A Minibinder for an ArsR-Family Transcriptional Regulator

The starting design was a three-helix minibinder of 67 residues, set against a helical surface of an ArsR-family DNA-binding regulator from Pseudomonadota. All structures and binding effects described here were computed, and none was measured.

Target sequence: MVKHDDVQLDLVFAALADGTRRRVLTQLEQGSYSVSELAQQHAMSLPGFMKHLAVLEAAGLIARSKQGRIVRCTLEAEPMQEAAQWIAHYERYWNAQLDALGRYLYHEEQTCTQANTPEKSASSAITPSVPTKSGARGPSRKR

Starting binder sequence: SPEREEALRLVDDFADRAERILRERGNEESIRIVREIHRELREAIEQGRPSRVASAALPYVLYLVQQ

The predicted pose of the binder on its target:
């Protein structure tokens, strides 16, 4: 899909530039949380914390929904992975080892099978979307 | 585990190379970000849990290097 790639990439990576925002995203990988629950994990004012959430939401990395007075946040990981995959195919320094490491960090079971097949051929893929066959991690989690 | 040990080695080598390039440019802020991400990547690997945030941090470091 071709849209405003430069703007979307800038927004996603601007969101990843800050350690607090990375920690919030990591928390959300474990499930949804209310804004109050997230804010309690960080030593800052609520207005300051809401500014971070606004940046994440503008980058499309979280979704907020209201249930009465409670605002819930959930992770939207797809824009992060799409931007990373797009850049990785055009980056000069991306190689098979980094690709295997990225897959290991992303998918425990899938990278385990492929991690021992080195060489450049792994990243010469004409199919840039192979890692984005996300969502399906297999029938069950290992834990 | 052998996979975890290899992942740690790769991440350390990757971060070291990224810092070296950024140091040649004098980009102190990007070096700070890379060091922070390096620690976070090691933590994720040592915990043994998949992380989409950690996975995306690798190409982001390369984006910083390319700037």
């Amino acid at each position: 899909m071709v849209k405003h790639d430069d703007v979307q990439l800038d927004l996603v990576f601007a969101a990843l530039a800050d350690g607090t925002r990375r920690r919030v995203l990591t928390q959300l990988e474990q499930g949804s949380y209310s804004v109050s629950e997230l804010a309690q994990q960080h030593a800052m004012s609520l207005p300051g914390f809401m500014k971070h959430l606004a940046v994440l939401e503008a980058a499309g990395l979280i979704a907020r929904s209201k249930q009465g007075r409670i605002v819930r946040c959930t992770l939207e990981a797809e824009p992060m992975q799409e931007a990373a995959q797009w850049i990785a195919h055009y980056e000069r320094y991306w190689n098979a080892q980094l690709d295997a490491l990225g897959r290991y960090l992303y998918h425990e079971e899938q990278t385990c099978t492929q991690a021992n097949t080195p060489e450049k051929s792994a990243s010469s893929a004409i199919t840039p979307s192979v890692p984005t066959k996300s969502g399906a991690r297999g029938p069950s989690r290992k834990r | 585990s052998p996979e975890r040990e290899e992942a740690l080695r790769l991440v350390d080598d990757f971060a070291d190379r990224a810092e070296r390039i950024l140091r040649e440019r004098g980009n102190e802020e990007s070096i700070r970000i890379v060091r922070e991400i390096h620690r976070e990547l090691r933590e994720a690997i040592e915990q043994g849990r998949p992380s989409r945030v950690a996975s995306a941090a690798l190409p982001y470091v390369l984006y910083l290097v390319q700037q």

The binder's first helix lay along target Gln97, Leu98, Leu101 and Tyr104. Its second presented Glu36, Ile37 and Glu40 to target Arg22, while Ser51, in the following loop, hydrogen-bonded to target Glu29 and Leu105. The third helix crossed a largely hydrophobic surface that included target Phe13, Met80, Trp94 and Tyr106. Each mutant carried one or more swaps in the binder and was compared with the incumbent, the best design up to that point.

1. With Arg17 to Ala and Arg52 to Lys, predicted affinity came out behind the incumbent's. Arg17 had only grazed target Asn95, but Arg52 had packed against and hydrogen-bonded to target Tyr106. Lysine keeps the charge without the flat guanidinium group, which may have mattered beside that ring. The mutant had no reliable pose, however, and neither swap could be singled out.

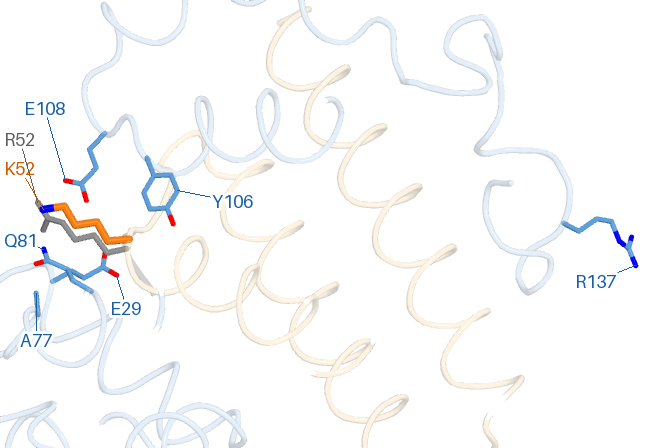
Arg52 to Lys near target Glu29 and Tyr106, with the old side chain gray, the new one orange and target residues blue. Throughout, dashed lines are the polar contacts of just the one model drawn; the text goes by what most predictions agree on, which may be fewer bonds.

2. Introducing Arg4 to Met and Leu58 to Tyr was predicted to lower binding sharply, and no dependable complex emerged. Arg4 had been marginal to target Tyr104, whereas Leu58 had rested on target Leu101 and Leu105. A bulky ring with a polar hydroxyl plausibly fitted poorly among those leucines.

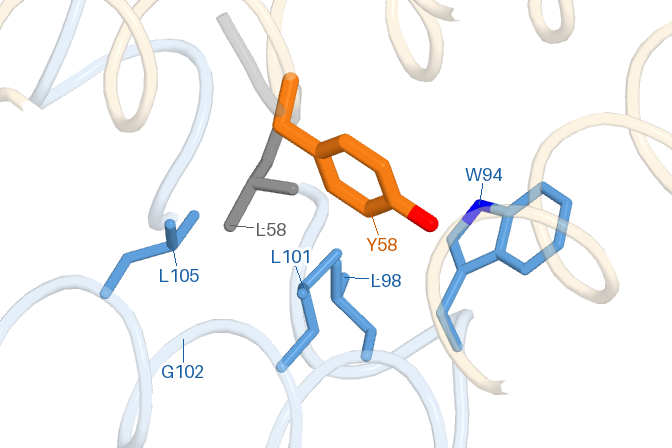
Leu58 to Tyr among target Trp94, Leu98, Leu101 and Leu105.

3. The mutant carrying Ile37 to Leu and Ser51 to Thr bound far worse in the model, and its placement was uncertain. Ile37 had lain against target Arg22, and Ser51 had bonded to target Glu29 and, backbone to backbone, to Leu105. Both swaps preserved chemical character but altered branching, which suggested that exact shape mattered at one site or both.

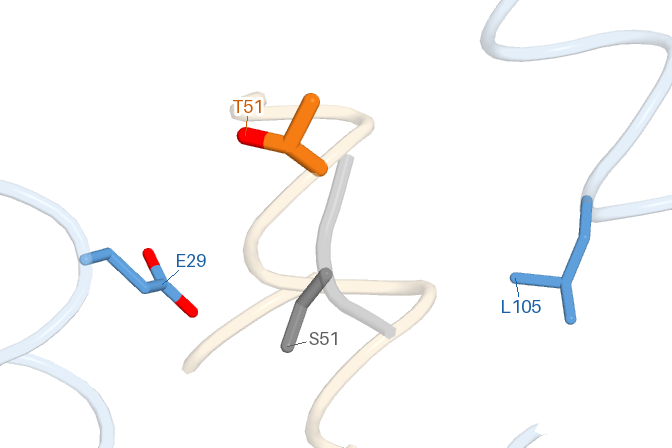
Ser51 to Thr beside target Glu29 and Leu105.

4. Swapping in Glu3 to Ile, Arg4 to Phe and Phe14 to Val left a much weaker predicted binder, with no settled pose. The first two residues had merely brushed target Tyr104, while Phe14 had packed against target Leu98. Valine may have been too short to fill the ring's place, although the swaps were not separated.

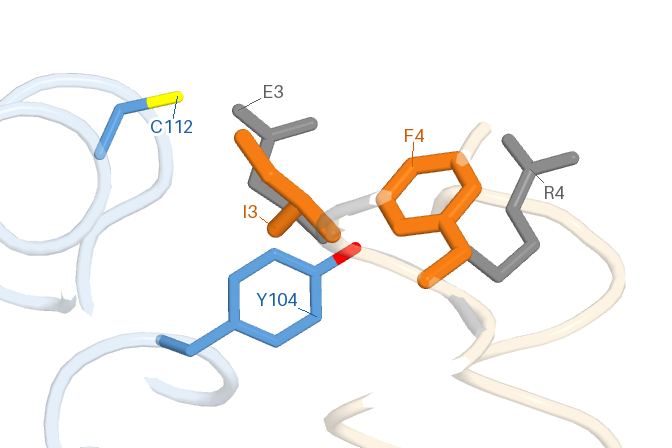
Glu3 to Ile and Arg4 to Phe near target Tyr104 and Cys112, with the mutant laid onto the earlier pose.

5. Glu3 to Arg, Arg52 to Ile and Gln66 to His, when placed in the incumbent, shifted predicted binding favorably. Arg3 packed on target Tyr104, which the glutamate had scarcely reached. Ile52 gave up the hydrogen bond to target Tyr106 but still packed on that ring, kept its backbone bond to target Glu29, and added packing against Glu29, Met80 and Gln81. Neither residue at position 66 made a lasting contact. The broader packing at 52 was a plausible, though not isolated, source of the gain. All three swaps were carried forward.

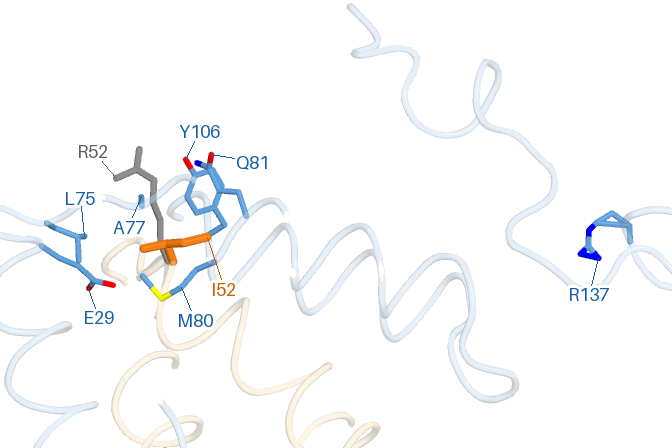
Arg52 to Ile among target Glu29, Met80, Gln81 and Tyr106.

6. In simulations of the complex, the mutant with Ile52 to Val, Leu62 to Ala and Tyr63 to Glu bound far less favorably than the incumbent and could not be placed with confidence. Ile52 had reached target Met80 and Tyr106, Leu62 had met target Trp94, and Tyr63 had packed on target Phe13 while hydrogen-bonding to Asp10. Every swap removed nonpolar surface, and Glu63 may also have been repelled by that aspartate.

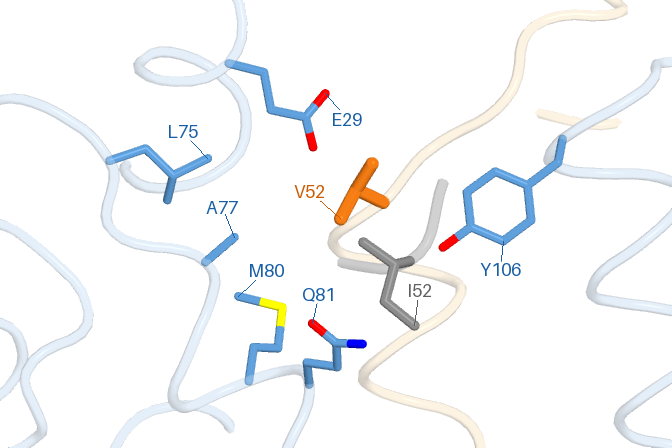
Ile52 to Val near target Glu29, Met80, Gln81 and Tyr106.

7. For Ile37 to Lys with His66 to Lys, computed affinity fell far behind the incumbent's, and the pose was unresolved. His66 had held no steady contact, but Ile37 had packed on target Arg22. Replacing that hydrophobic support with a positive charge next to an arginine was the likelier difficulty.

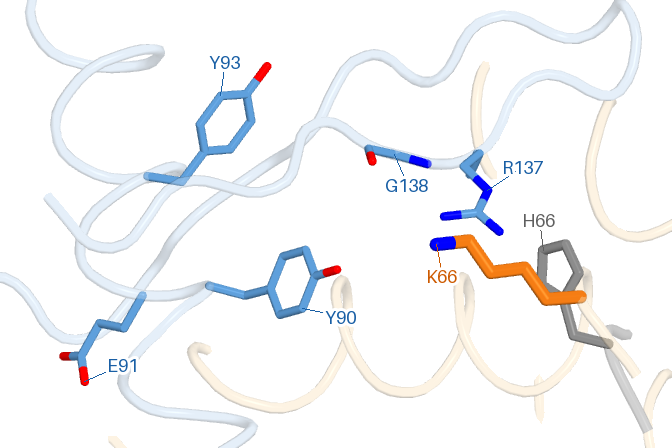
His66 to Lys near target Tyr90, Glu91 and Tyr93.

8. Introducing Glu40 to Asn alone was predicted to lower binding greatly. Glu40 had formed a salt bridge with target Arg22, and the mutant yielded no trustworthy pose. Asparagine is both shorter and neutral, so the loss could have reflected reach, charge or both.

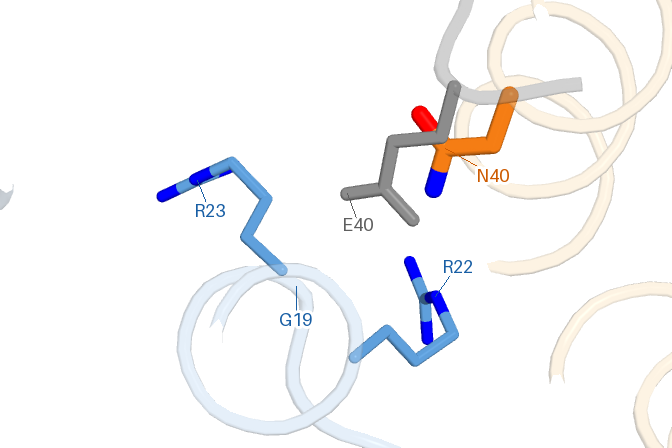
Glu40 to Asn beside target Gly19, Arg22 and Arg23.

9. The mutant combining Glu36 to Lys, Ser51 to Thr and Tyr60 to Arg was modelled to bind far worse, with no clear docking position. It reversed the charge of a salt-bridge partner of target Arg22, altered the serine bonded to target Glu29, and put a charge where tyrosine had covered target Phe13, Leu16 and Ala17. Any of these could have been responsible.

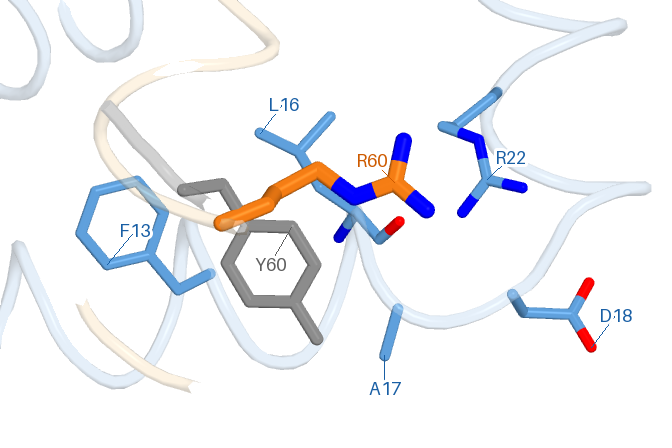
Tyr60 to Arg near target Phe13, Leu16, Ala17 and Arg22, with the mutant laid onto the earlier pose.

10. Swapping in Ile33 to Leu and Ala54 to Val gave a far weaker binder in the calculations, and no convincing pose. Ile33 had lightly touched target Ala17 and Arg22, and Ala54 had sat against target Leu105. Valine, larger and less comfortable in a helix, may have crowded that contact.

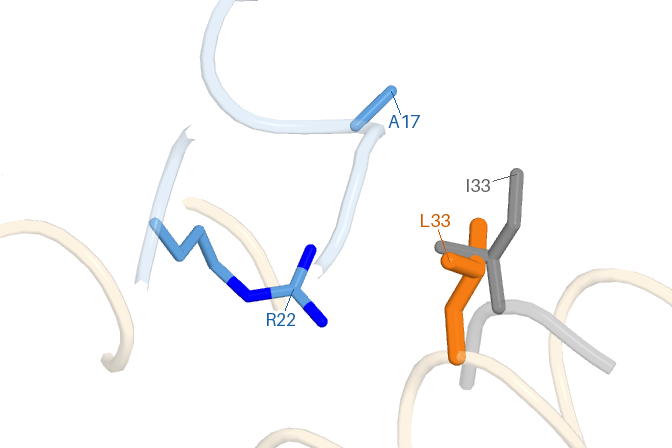
Ile33 to Leu near target Ala17 and Arg22.

11. Tyr60 to Val, placed alone in the incumbent, moved predicted binding in a favorable direction. Valine retained the tyrosine's packing on target Phe13, Leu16 and Ala17. Elsewhere, binder Ile33 gained packing on target Ala17, Leu41 on target Leu105 and Leu62 on target Tyr90, while Arg3 lost its packing on target Tyr104. A compact nonpolar side chain apparently served this patch and let other residues settle closer. The mutant became the incumbent.

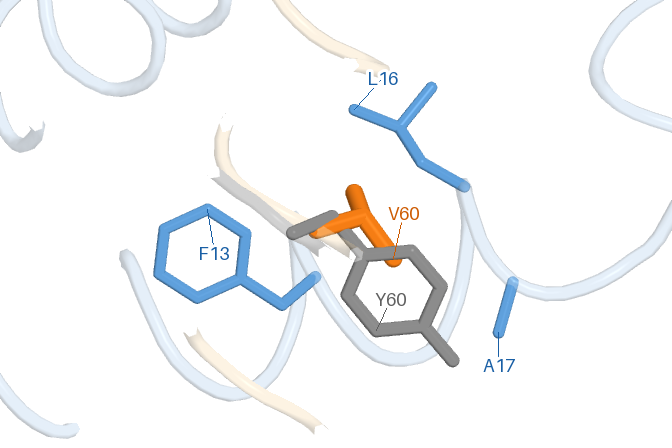
Tyr60 to Val against target Phe13, Leu16 and Ala17.

12. In simulations, the Pro50 to Leu mutant bound about as favorably as the incumbent. Proline had only skimmed the target, whereas leucine packed on target Tyr104, Leu105 and Glu108. However, binder Ser51 lost its backbone bond to target Leu105, Leu41 its packing on the same residue, and Ile52 its packing on target Glu29. Gains and losses seemed to cancel, and Pro50 stayed.

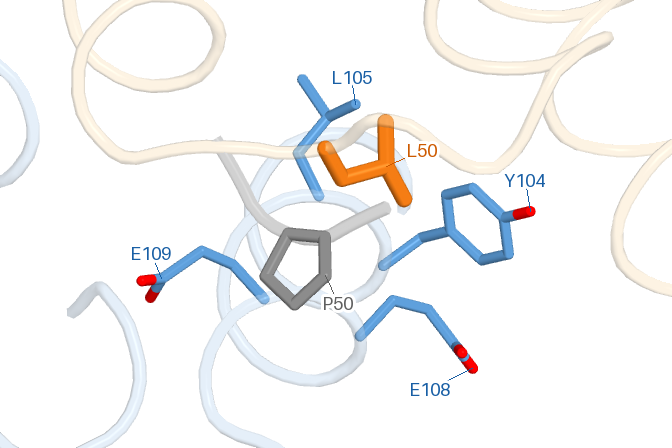
Pro50 to Leu near target Tyr104, Leu105 and Glu108, with the old binder laid onto the new pose.

13. With Val11 to Phe and Glu40 to Gln, predicted affinity came out far behind, and the binding mode was undetermined. Val11 had packed on target Leu101, where a ring may have been too large. Glutamine kept the length of Glu40 but not the charge that paired with target Arg22. This agreed with the asparagine result, though the second swap clouded the comparison.

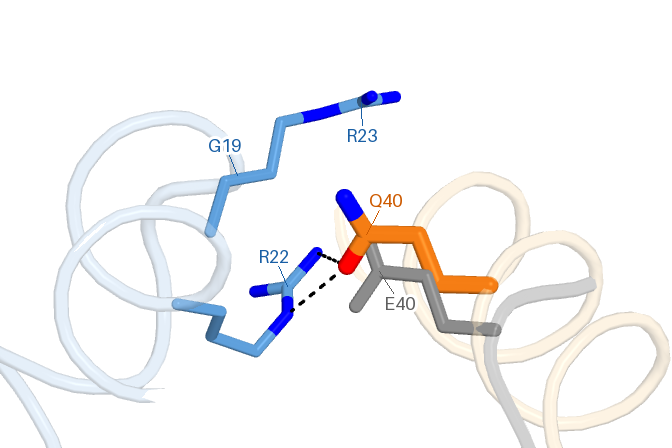
Glu40 to Gln near target Gly19, Arg22 and Arg23.

14. Introducing Gly48 to Gln and Ala56 to Arg was expected to reduce binding severely, and the model offered no firm pose. Gly48 had been at the fringe, near target Gln110 and Thr111, while Ala56 had packed on target Met80. A long, charged side chain probably suited that close nonpolar contact poorly, and losing glycine could also have strained the loop.

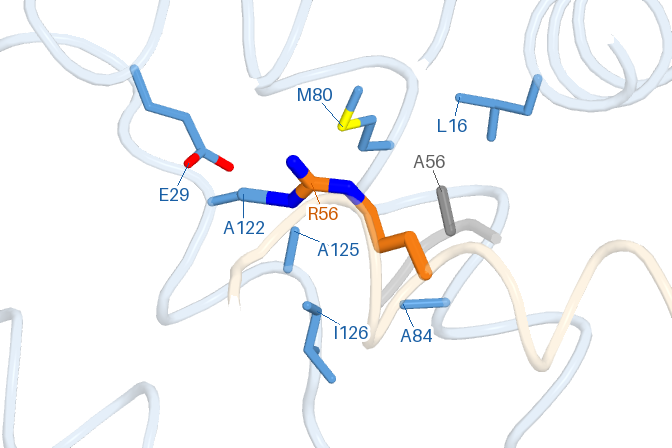
Ala56 to Arg near target Leu16, Glu29, Met80 and Ala84.

15. The Ser55 to Gly mutant was predicted to bind about as well as the incumbent. Serine had packed on target Tyr106 and hydrogen-bonded to its backbone, whereas glycine made only glancing contact there and with Leu105. Binder Ile52 picked up target Leu75 and Ala77, and Leu62 exchanged target Tyr90 for Trp86, perhaps in compensation. The swap was not kept.

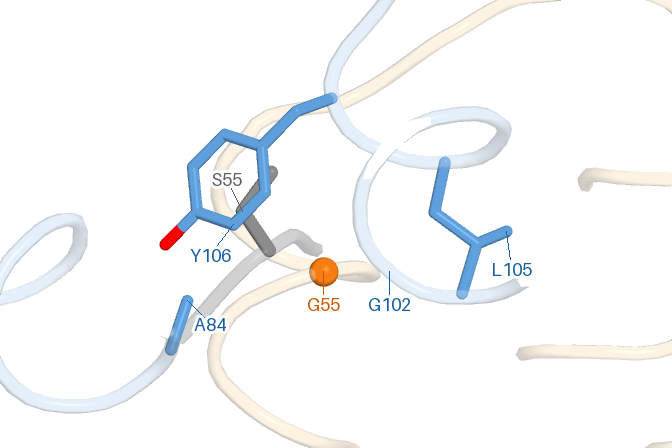
Ser55 to Gly near target Gly102, Leu105 and Tyr106.

16. Swapping in Ile21 to Phe, Ile52 to Val and Leu58 to Phe left a weaker binder by prediction. Phe21 lost the isoleucine's contact with target Trp94, and Val52 kept target Glu29 and Met80 but no longer packed on Gln81 or Tyr106. Phe58 added target Ile87, Leu98 and Gly102 to the leucine's contacts, and binder Arg3 and Leu10 gained packing on target Tyr104 and Leu101, respectively. The losses may have outweighed these additions, or the ring at 58 may have been too tight a fit.

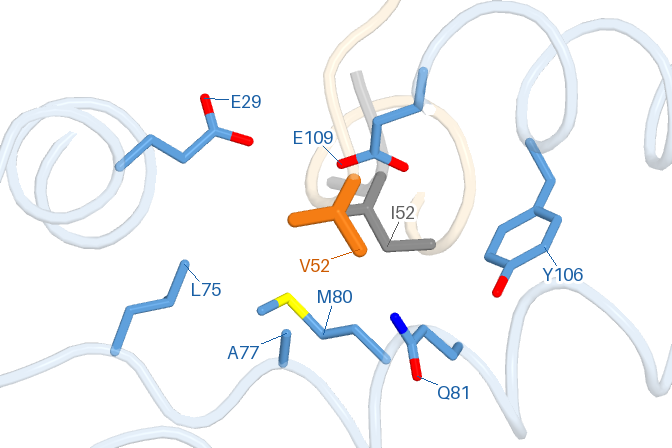
Ile52 to Val among target Glu29, Met80, Gln81 and Tyr106.

17. Pro59 to Ala and Leu62 to Pro, placed together in the incumbent, shifted computed binding favorably. Ala59 kept target Phe13 but let go of Ala83, Ala84 and Ile87. Pro62 kept target Tyr90 and Trp94 but not Ile87 or Leu98. Binder Ile52, Val53 and Val60 also lost packing on target Glu29, Arg22 and Phe13, respectively. The contacts did not explain the gain, though moving a helix-bending proline three residues along may have eased the fit of the third helix. Both swaps were kept.

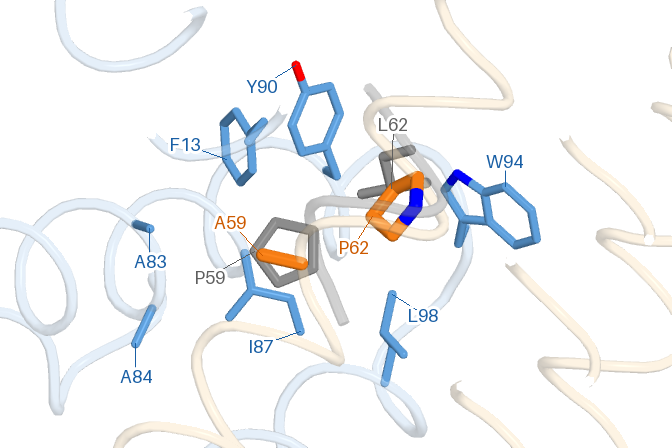
Pro59 to Ala and Leu62 to Pro near target Phe13, Ile87, Tyr90 and Trp94.

18. In the simulated complex, the Glu40 to Leu mutant bound far less favorably than the incumbent. The salt bridge to target Arg22 was gone, and leucine made only slight contact with the arginine. Taken with the asparagine and glutamine mutants, this pointed to a need for negative charge at position 40.

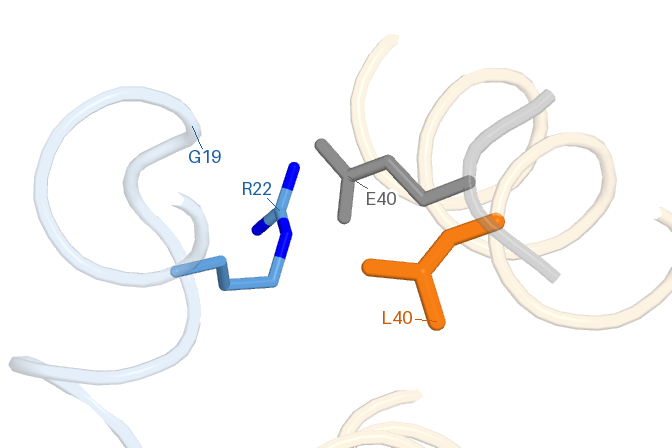
Glu40 to Leu beside target Gly19 and Arg22.

The best design overall was mutant 17, which had a confidently modelled interface and was predicted to bind far better than the start. It carried Glu3 to Arg, Arg52 to Ile, Pro59 to Ala, Tyr60 to Val, Leu62 to Pro and Gln66 to His.

Final binder sequence: SPRREEALRLVDDFADRAERILRERGNEESIRIVREIHRELREAIEQGRPSIVASAALAVVPYLVHQ

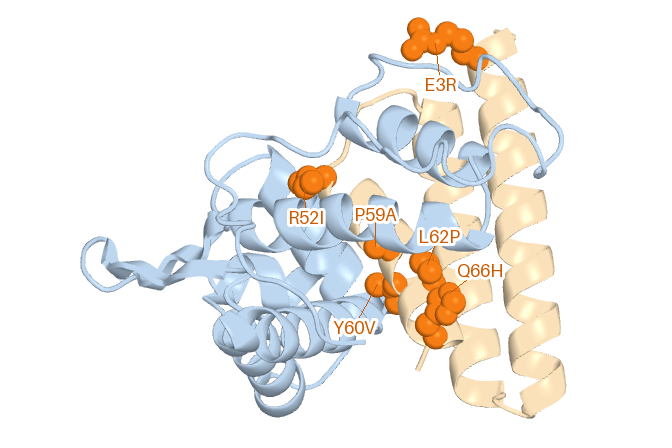
The final complex, with the target pale blue, the binder pale orange and the side chains that differ from the start as orange spheres.

The predictions favored a mostly nonpolar binder face held by a few polar anchors. Target Arg22 called for acidic partners, most clearly Glu40, accompanied by Glu36 and the packing of Ile37. Target Glu29 was held by binder Ser51 and the backbones of residues 52 and 53, and target Asp10 by binder Tyr63.

Between these anchors, the favored side chains were hydrophobic and modest in size: Ile52 against target Met80 and Tyr106, Val53 and Ala56 against Met80, Leu58 among target Leu98, Leu101 and Leu105, and Val60 against target Leu16. Ala59 and Pro62 were favored as a pair. In the final model, binder Phe14, Ile21, Pro62 and His66 were among the residues surrounding target Trp94.

The clearest thing to avoid was removing the charge at binder position 40. Mutants with positive charge at 36, 37, 56 or 60, larger residues at 11, 54 or 58, threonine at 51, or valine at 14 or 52 were also predicted to bind worse, but those swaps always came with others, so the cautions were less certain. Positions 50 and 55 each tolerated the swap tried, and added contacts alone did not ensure better predicted binding.